Student: How does a helical binder grip a site where aromatic rings and exposed backbone lie among acidic side chains? The target is the metazoan 14 kDa phosphohistidine phosphatase, and the design is a 72-residue minibinder.

Target: MAGAALSRVPAVQIDGDGVFKYVLLRVRGPGAPAKDVVRGHAWAEYHADLLERTAEELARHGLSCECLGGGRLSHRPEERKIHVYGYSVGFGRADHAVTTEKLKAEYPDYEITWADEGY

Starting binder: GLSREEVEELEVELRYIRSLLRRLVGMPRLPFEILVSRYLELVGDLRAGRSRRLPERVERFRRRVERAVAAQ

Backbone model:
Amino acid sequence: MAGAALSRVPAVQIDGDGVFKYVLLRVRGPGAPAKDVVRGHAWAEYHADLLERTAEELARHGLSCECLGGGRLSHRPEERKIHVYGYSVGFGRADHAVTTEKLKAEYPDYEITWADEGY
Amino acid sequence: GLSREEVEELEVELRYIRSLLRRLVGMPRLPFEILVSRYLELVGDLRAGRSRRLPERVERFRRRVERAVAAQ
């Protein structure tokens, strides 16, 4: 069932340290509600790179996605902090409050903050 | 940074790329959105003066869009 494939898609995949671009993506499959996921990596020169890589991976499992916007993450594991901010010129600003709630679920001992400002 | 002449040349290049993107009307939505997003980020970098390797990045992107047009 496509619902099983969707449930195996991680809610959060981000680099463990550093400052990097991120996107909030809505993943869809047949027979199940959509799932919103966070993807952020320093290798991404553009927000579109994150979308492209993720869309290719999802397509191999019969899943699709769309970009709900982007920004940047500052991940400081030694301080147990993440800051979510900025926007994607091409896709707009993600709802950083949504991203933050997903990050809190993944990093329950962290101080996680967000702001609409910055780039 | 870029000289006034270099900025003007890149503006011409980006307008050309935009014209190529308009020719991709039959392309699936997601691949097309990826190209449009990269275009918009390059335009934003030029306007904001974020010029690091911008001529090379624009040329590389132009070639990618040209290949997409040729493949249809």

Tutor: It has to cover greasy surface while giving polar groups partners in place of water. All structures and binding effects here are a model's best guesses, not measurements. Each mutant carries substitutions in the binder and is compared with the template, the best design so far.

Student: L10, in helix 1, has no lasting contact with the target. Hypothetically, would L10→A make binding worse or better?

Tutor: Neither, by prediction, so the template stays. Alanine makes no steady contact either, probably because this position lies outside the interface.

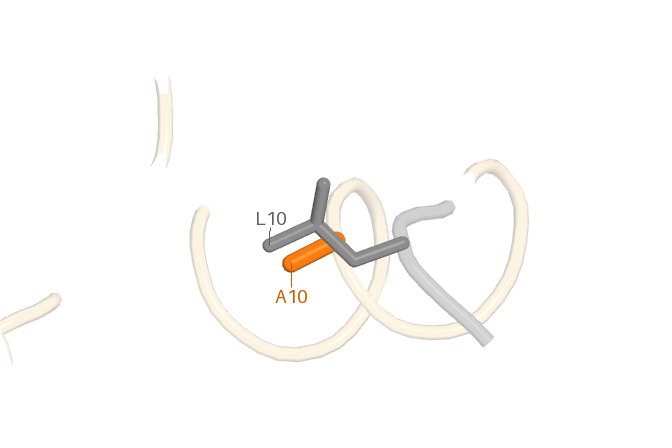
L10→A, old side chain gray and new orange, with no target residue (blue in other close-ups) near enough to draw. Each close-up shows one of several predicted models, with close polar atoms joined by dashes; the discussion ignores those that don't recur across predictions.

Student: L30, in helix 2, rests against target L51. Does L30→V improve predicted binding?

Tutor: No, it makes it worse, and the binder can no longer be placed reliably. Valine may be too short to reach L51, and it suits helices less well.

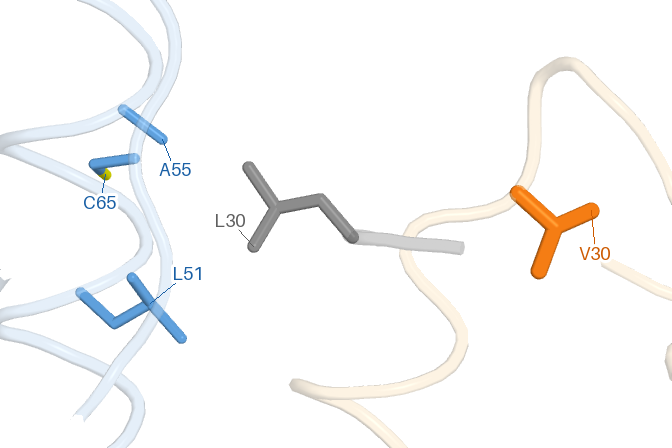
L30→V laid onto the template's pose, with target L51, A55 and C65.

Student: Loop residue R50 lies against target Y119. True or false: R50→K would cost some binding.

Tutor: False; predicted binding is retained, and the template stays. Lysine still meets Y119 and hydrogen-bonds to its backbone, but sits near target R72, whose like charge may offset that.

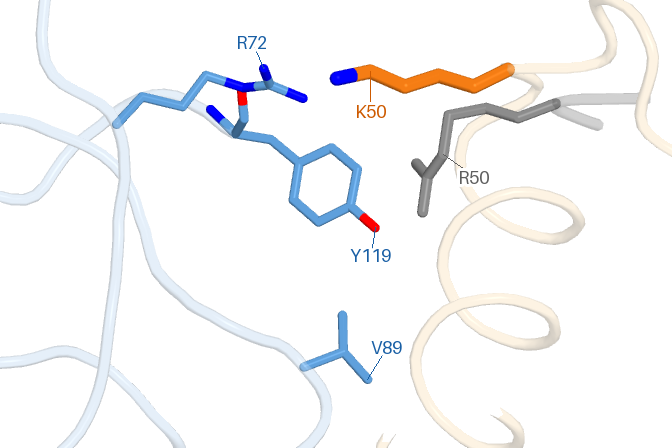
R50→K with target R72, V89 and Y119.

Student: S37, in helix 2, touches target F91, while loop residues V25 and R52 have no steady partners. How would binding shift with V25→R, S37→N and R52→G?

Tutor: It is expected to stay about level, so none is kept. Asparagine reaches target G90 as well as F91, but its effect cannot be separated from the loop changes here.

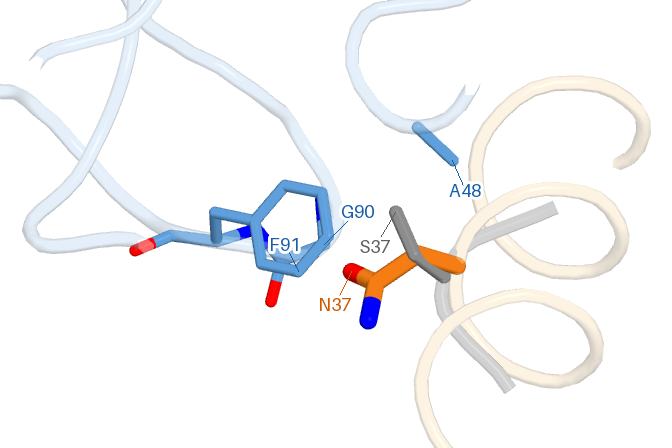
S37→N with target A48, G90 and F91.

Student: I need a binder at least as good as the template. Does R50→M, replacing the arginine against target Y119, clear that bar?

Tutor: Yes, it is predicted to surpass it by far, and becomes the template. Methionine keeps the contact, binder D45 gains hydrogen bonds to Y119, and binder E33 meets target F91. Removing a positive charge near target R72 plausibly helps this arrangement.

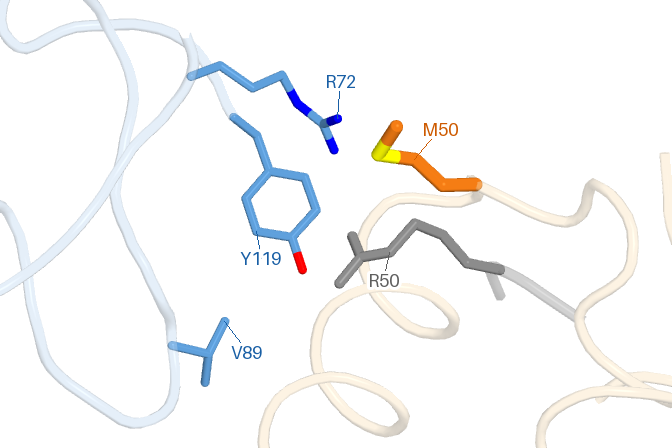
R50→M with target R72, V89 and Y119.

Student: R38 touches target Y46 and forms salt bridges with target D49 and E52. R57, in helix 3, pairs with target E45, and R53 has no steady partner. Would R38→L, R53→I and R57→V make modelled binding worse or better?

Tutor: Far worse. L38 and V57 lie against Y46, L38 also meets target A48, and I53 grazes E45. Greasy contacts seem a poor trade for salt bridges on this acidic patch, though no single substitution can be blamed.

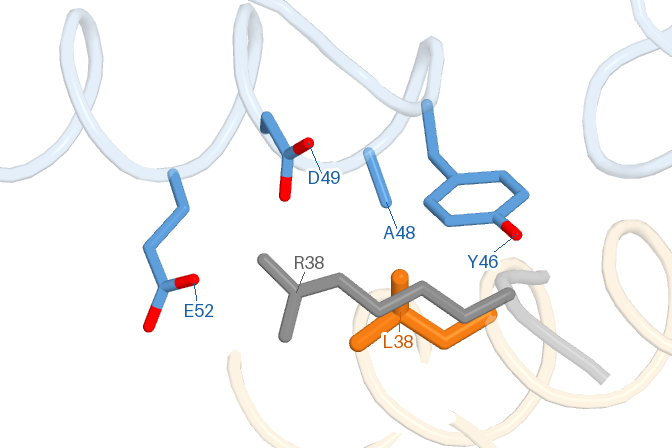
R38→L with target Y46, A48, D49 and E52.

Student: L40 covers target G90. E41 pairs with target K21, touches target Y46 and hydrogen-bonds to target H47. Do L40→R and E41→W, with R57→Y beside target E45, improve binding?

Tutor: No, predicted binding is far worse, with no dependable placement. Tryptophan may crowd the polar niche that glutamate fills, but the other substitutions could also contribute.

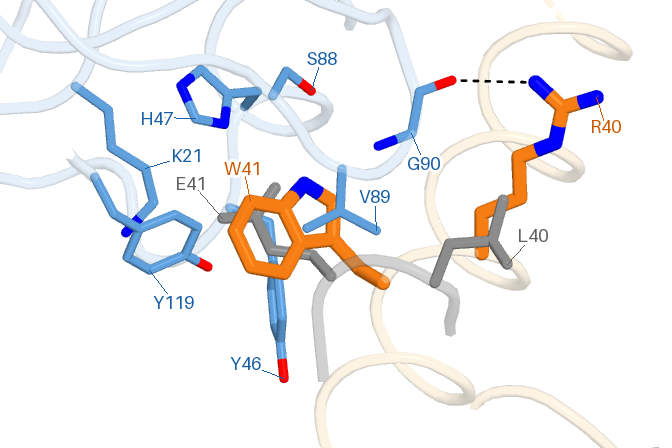
E41→W and L40→R with target K21, Y46, H47, S88, V89, G90 and Y119.

Student: E33 touches target F91, D45 hydrogen-bonds to target Y119, and F61 grazes target Y46. True or false: E33→Y, D45→E and F61→V would cost binding.

Tutor: True, binding is predicted to drop. Y33 and V61 keep similar contacts, while the binder's new E45 pairs with target K21 and loses the Y119 hydrogen bonds. That loss, or poorer packing within the binder around valine, might be responsible.

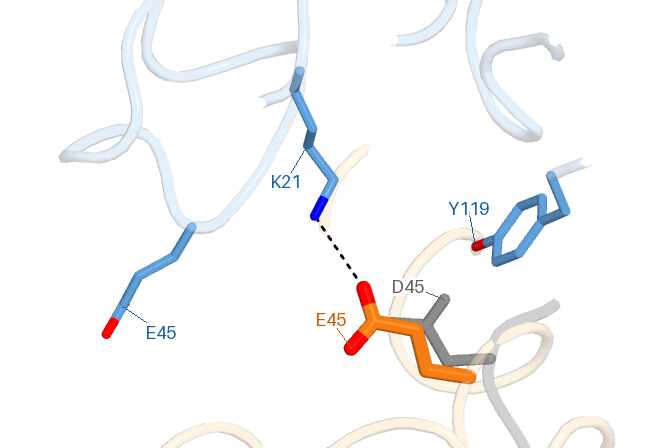
D45→E with target K21, E45 and Y119.

Student: R38 pairs with target D49 and E52, R60 pairs with target E45, and R64 currently lacks a steady partner. How would binding shift with R38→F, R60→Y and R64→H?

Tutor: It is expected to weaken greatly, and no convincing complex emerges. Together these substitutions strip away positive charge that presumably complements the target's acids.

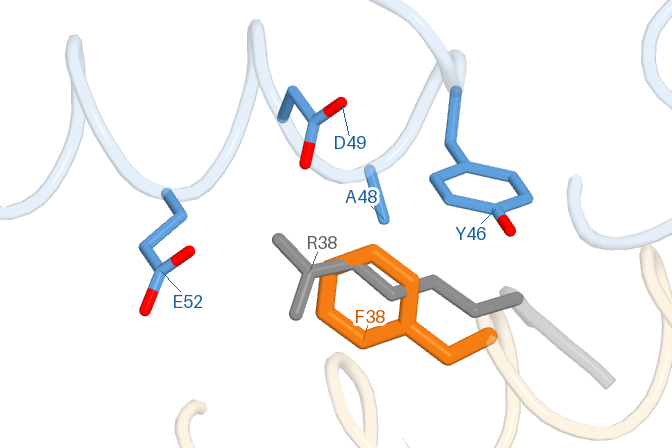
R38→F with target Y46, A48, D49 and E52.

Student: E41→D shortens the side chain that engages target K21, Y46 and H47. Is this mutant at least as good as the template?

Tutor: Yes, it matches it in predicted binding, without replacing it. Aspartate keeps the hydrogen bonds to H47 and its backbone, while binder D45 takes over the K21 salt bridge. Either acid appears to serve.

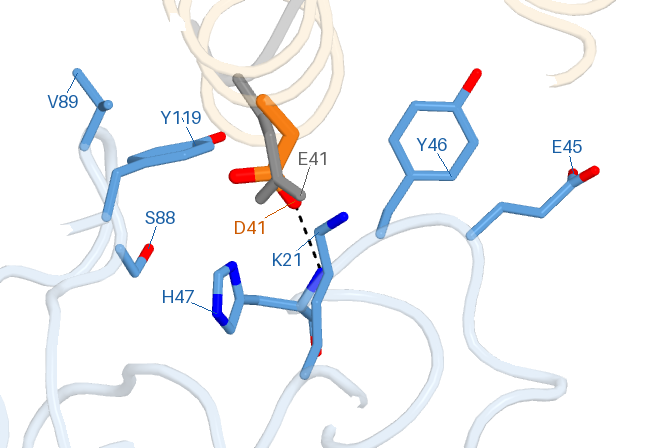
E41→D with target K21, E45, Y46, H47, S88, V89 and Y119.

Student: L30 meets target L51, R38 bridges to target D49 and E52, and F61 brushes target Y46. Hypothetically, would L30→M, R38→F and F61→Y make binding worse or better?

Tutor: Worse, as modelled. M30 holds on to L51, Y61 has no steady contact, and F38 lies against target Y46, A48 and D49. A ring cannot replace arginine's salt bridges, which may account for part of the decline.

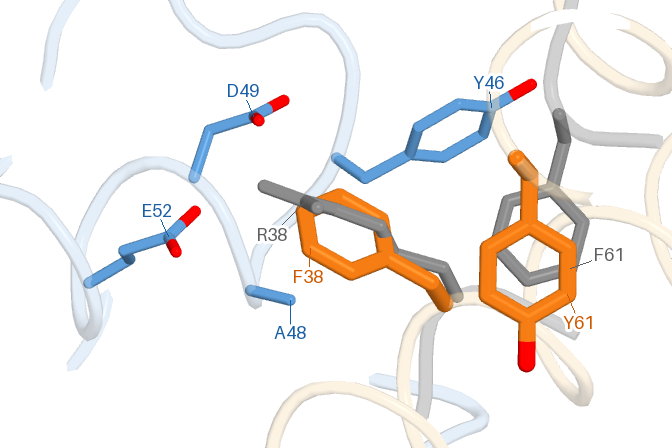
R38→F and F61→Y with target Y46, A48, D49 and E52.

Student: G44, in helix 2, only skims target V89 and Y119. Does G44→S improve predicted binding?

Tutor: No, it makes it far worse. Serine presses against V89, and binder D45 loses its hydrogen bonds to Y119. Even a small side chain may keep the helix from settling closely here.

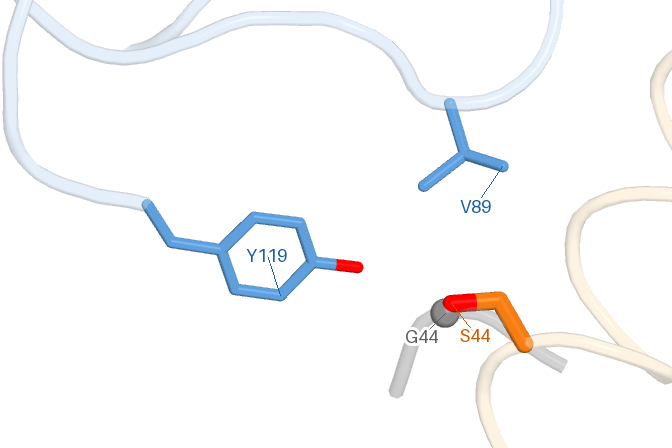
G44→S with target V89 and Y119.

Student: L40 covers target G90, D45 bonds to target Y119, and R60 pairs with target E45. True or false: L40→Y, D45→H and R60→M would cost binding.

Tutor: True, and the predicted loss is large. The binder's position becomes uncertain, so contacts cannot tell us whether added bulk or lost charge matters more.

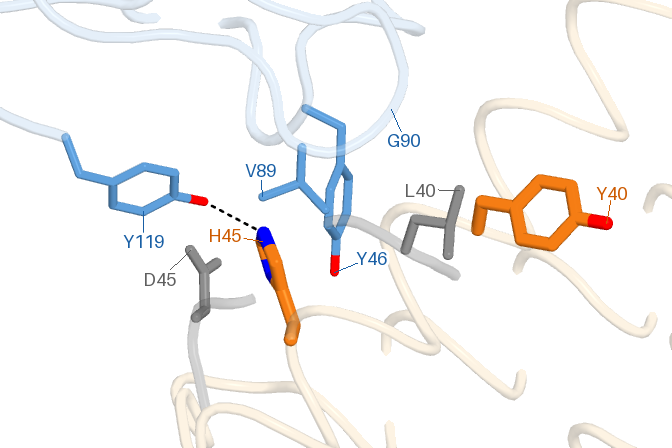
D45→H and L40→Y with target Y46, V89, G90 and Y119.

Student: How would binding shift with E41→G, at the glutamate that engages target K21, Y46 and H47?

Tutor: It would likely weaken, according to the prediction. Glycine loses those interactions and merely brushes target Y119. Since aspartate is tolerated, the carboxylate seems more important than the exact length.

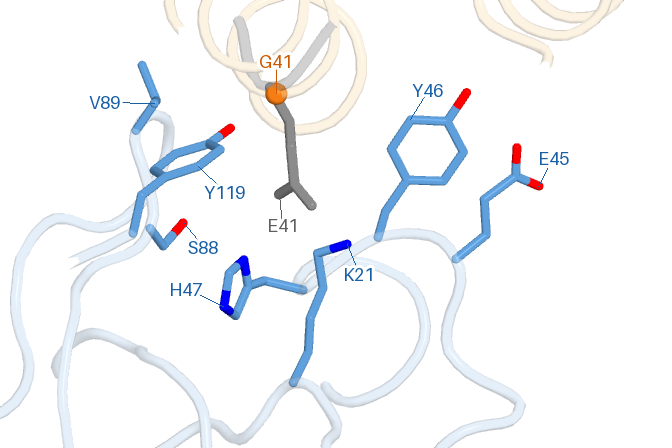
E41→G with target K21, E45, Y46, H47, S88, V89 and Y119.

Student: Take S37→N alone, at the serine touching target F91. Does it clear the bar set by the template?

Tutor: Yes, predicted binding is far better, and this becomes the template. Asparagine spans target G90 and F91 and hydrogen-bonds to the F91 backbone, so its longer amide seems to suit that loop. The earlier neutral mutant containing it has different loop residues at 25, 50 and 52, which may mask the benefit.

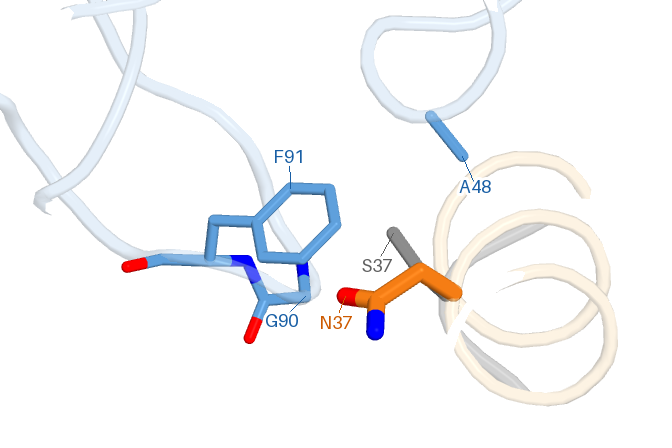
S37→N with target A48, G90 and F91.

Student: E33 touches target F91, L42 touches target Y46, and M50 touches target Y119. Would E33→A, L42→D and M50→R make modelled binding worse or better?

Tutor: Better, and all three enter the template. A33 loses its contact, R50 lies against Y119, and D42 both touches and hydrogen-bonds to Y46. Binder R57 also reaches Y46, and binder R64 pairs with target E52. These gains may explain the result, but no substitution is isolated. In particular, restoring arginine need not help, given methionine's earlier advantage.

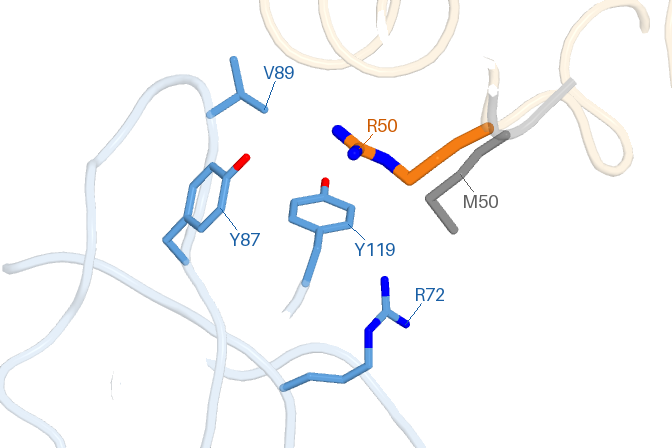
M50→R with target R72, Y87, V89 and Y119.

Student: D42 now hydrogen-bonds to target Y46. Does D42→P improve binding?

Tutor: No, predicted binding is far worse, and the binder finds no reliable position. Proline cannot make that bond and probably distorts helix 2.

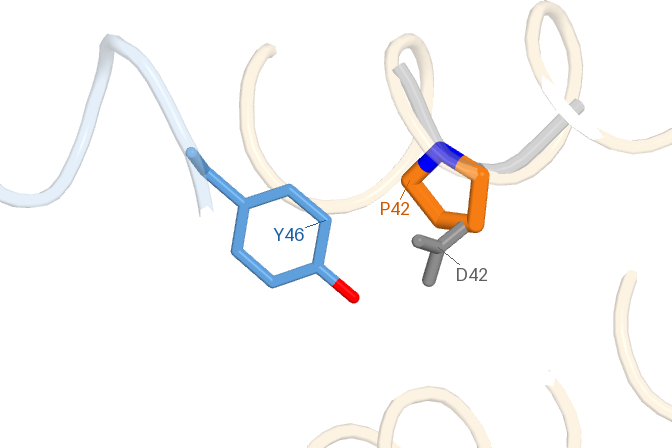
D42→P with target Y46.

Student: In this template, D45 only grazes target Y119. True or false: D45→P would cost binding.

Tutor: True, a large loss is predicted. Proline makes no steady contact, and binder R50 leaves Y119, although new salt bridges appear elsewhere. Lacking a backbone NH, proline may disturb the end of helix 2 and the following loop.

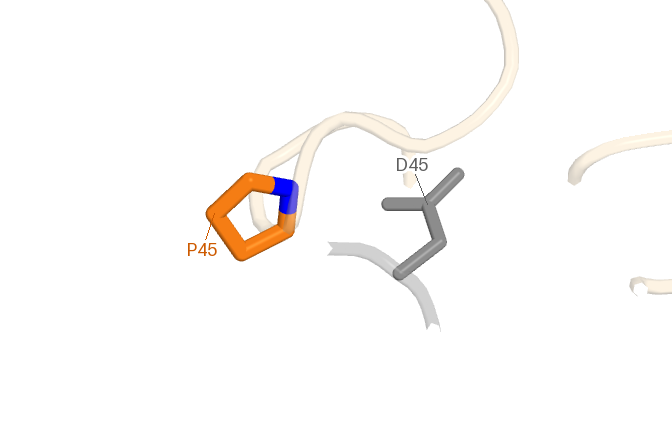
D45→P with the old binder laid onto the new pose and no target residue near enough to draw.

Student: Which design comes out best overall?

Tutor: The one carrying E33→A, S37→N and L42→D, with position 50 back at arginine. It is predicted to bind far better than the start, with a confidently modelled interface.

Final binder: GLSREEVEELEVELRYIRSLLRRLVGMPRLPFAILVNRYLEDVGDLRAGRSRRLPERVERFRRRVERAVAAQ

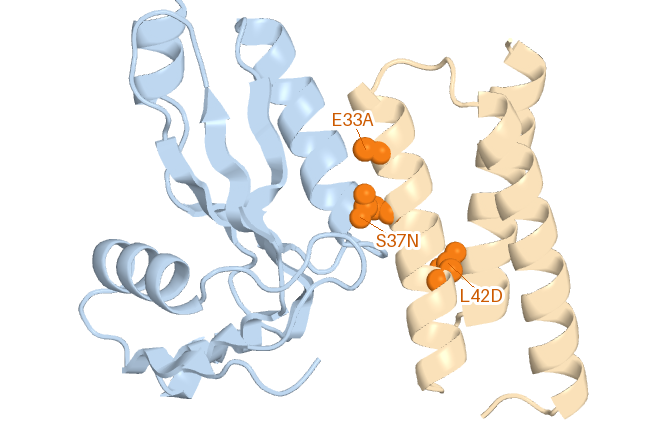
The final complex, target pale blue and binder pale orange, with side chains that differ from the start as orange spheres.

Student: So what does this target want from a binder?

Tutor: The predictions favor an interface carried mainly by helix 2. It places leucine at 30 against target L51, asparagine at 37 along target G90 and F91, an acid at 41 for target H47, and glycine at 44 beside target V89. Leucine at 40 over target G90 and aspartate at 42 against target Y46 also fit, though their support comes largely from combined substitutions.

They also favor arginines at 38, 57, 60 and 64 facing the target's acidic E45, D49 and E52, again on evidence from grouped changes. Position 50 takes a long side chain against target Y119, with methionine preferred in the direct comparison and arginine compatible with the best design. They argue against valine at 30, losing the acid at 41, adding bulk at 44, trading the arginines for greasy or aromatic residues, and putting proline into helix 2.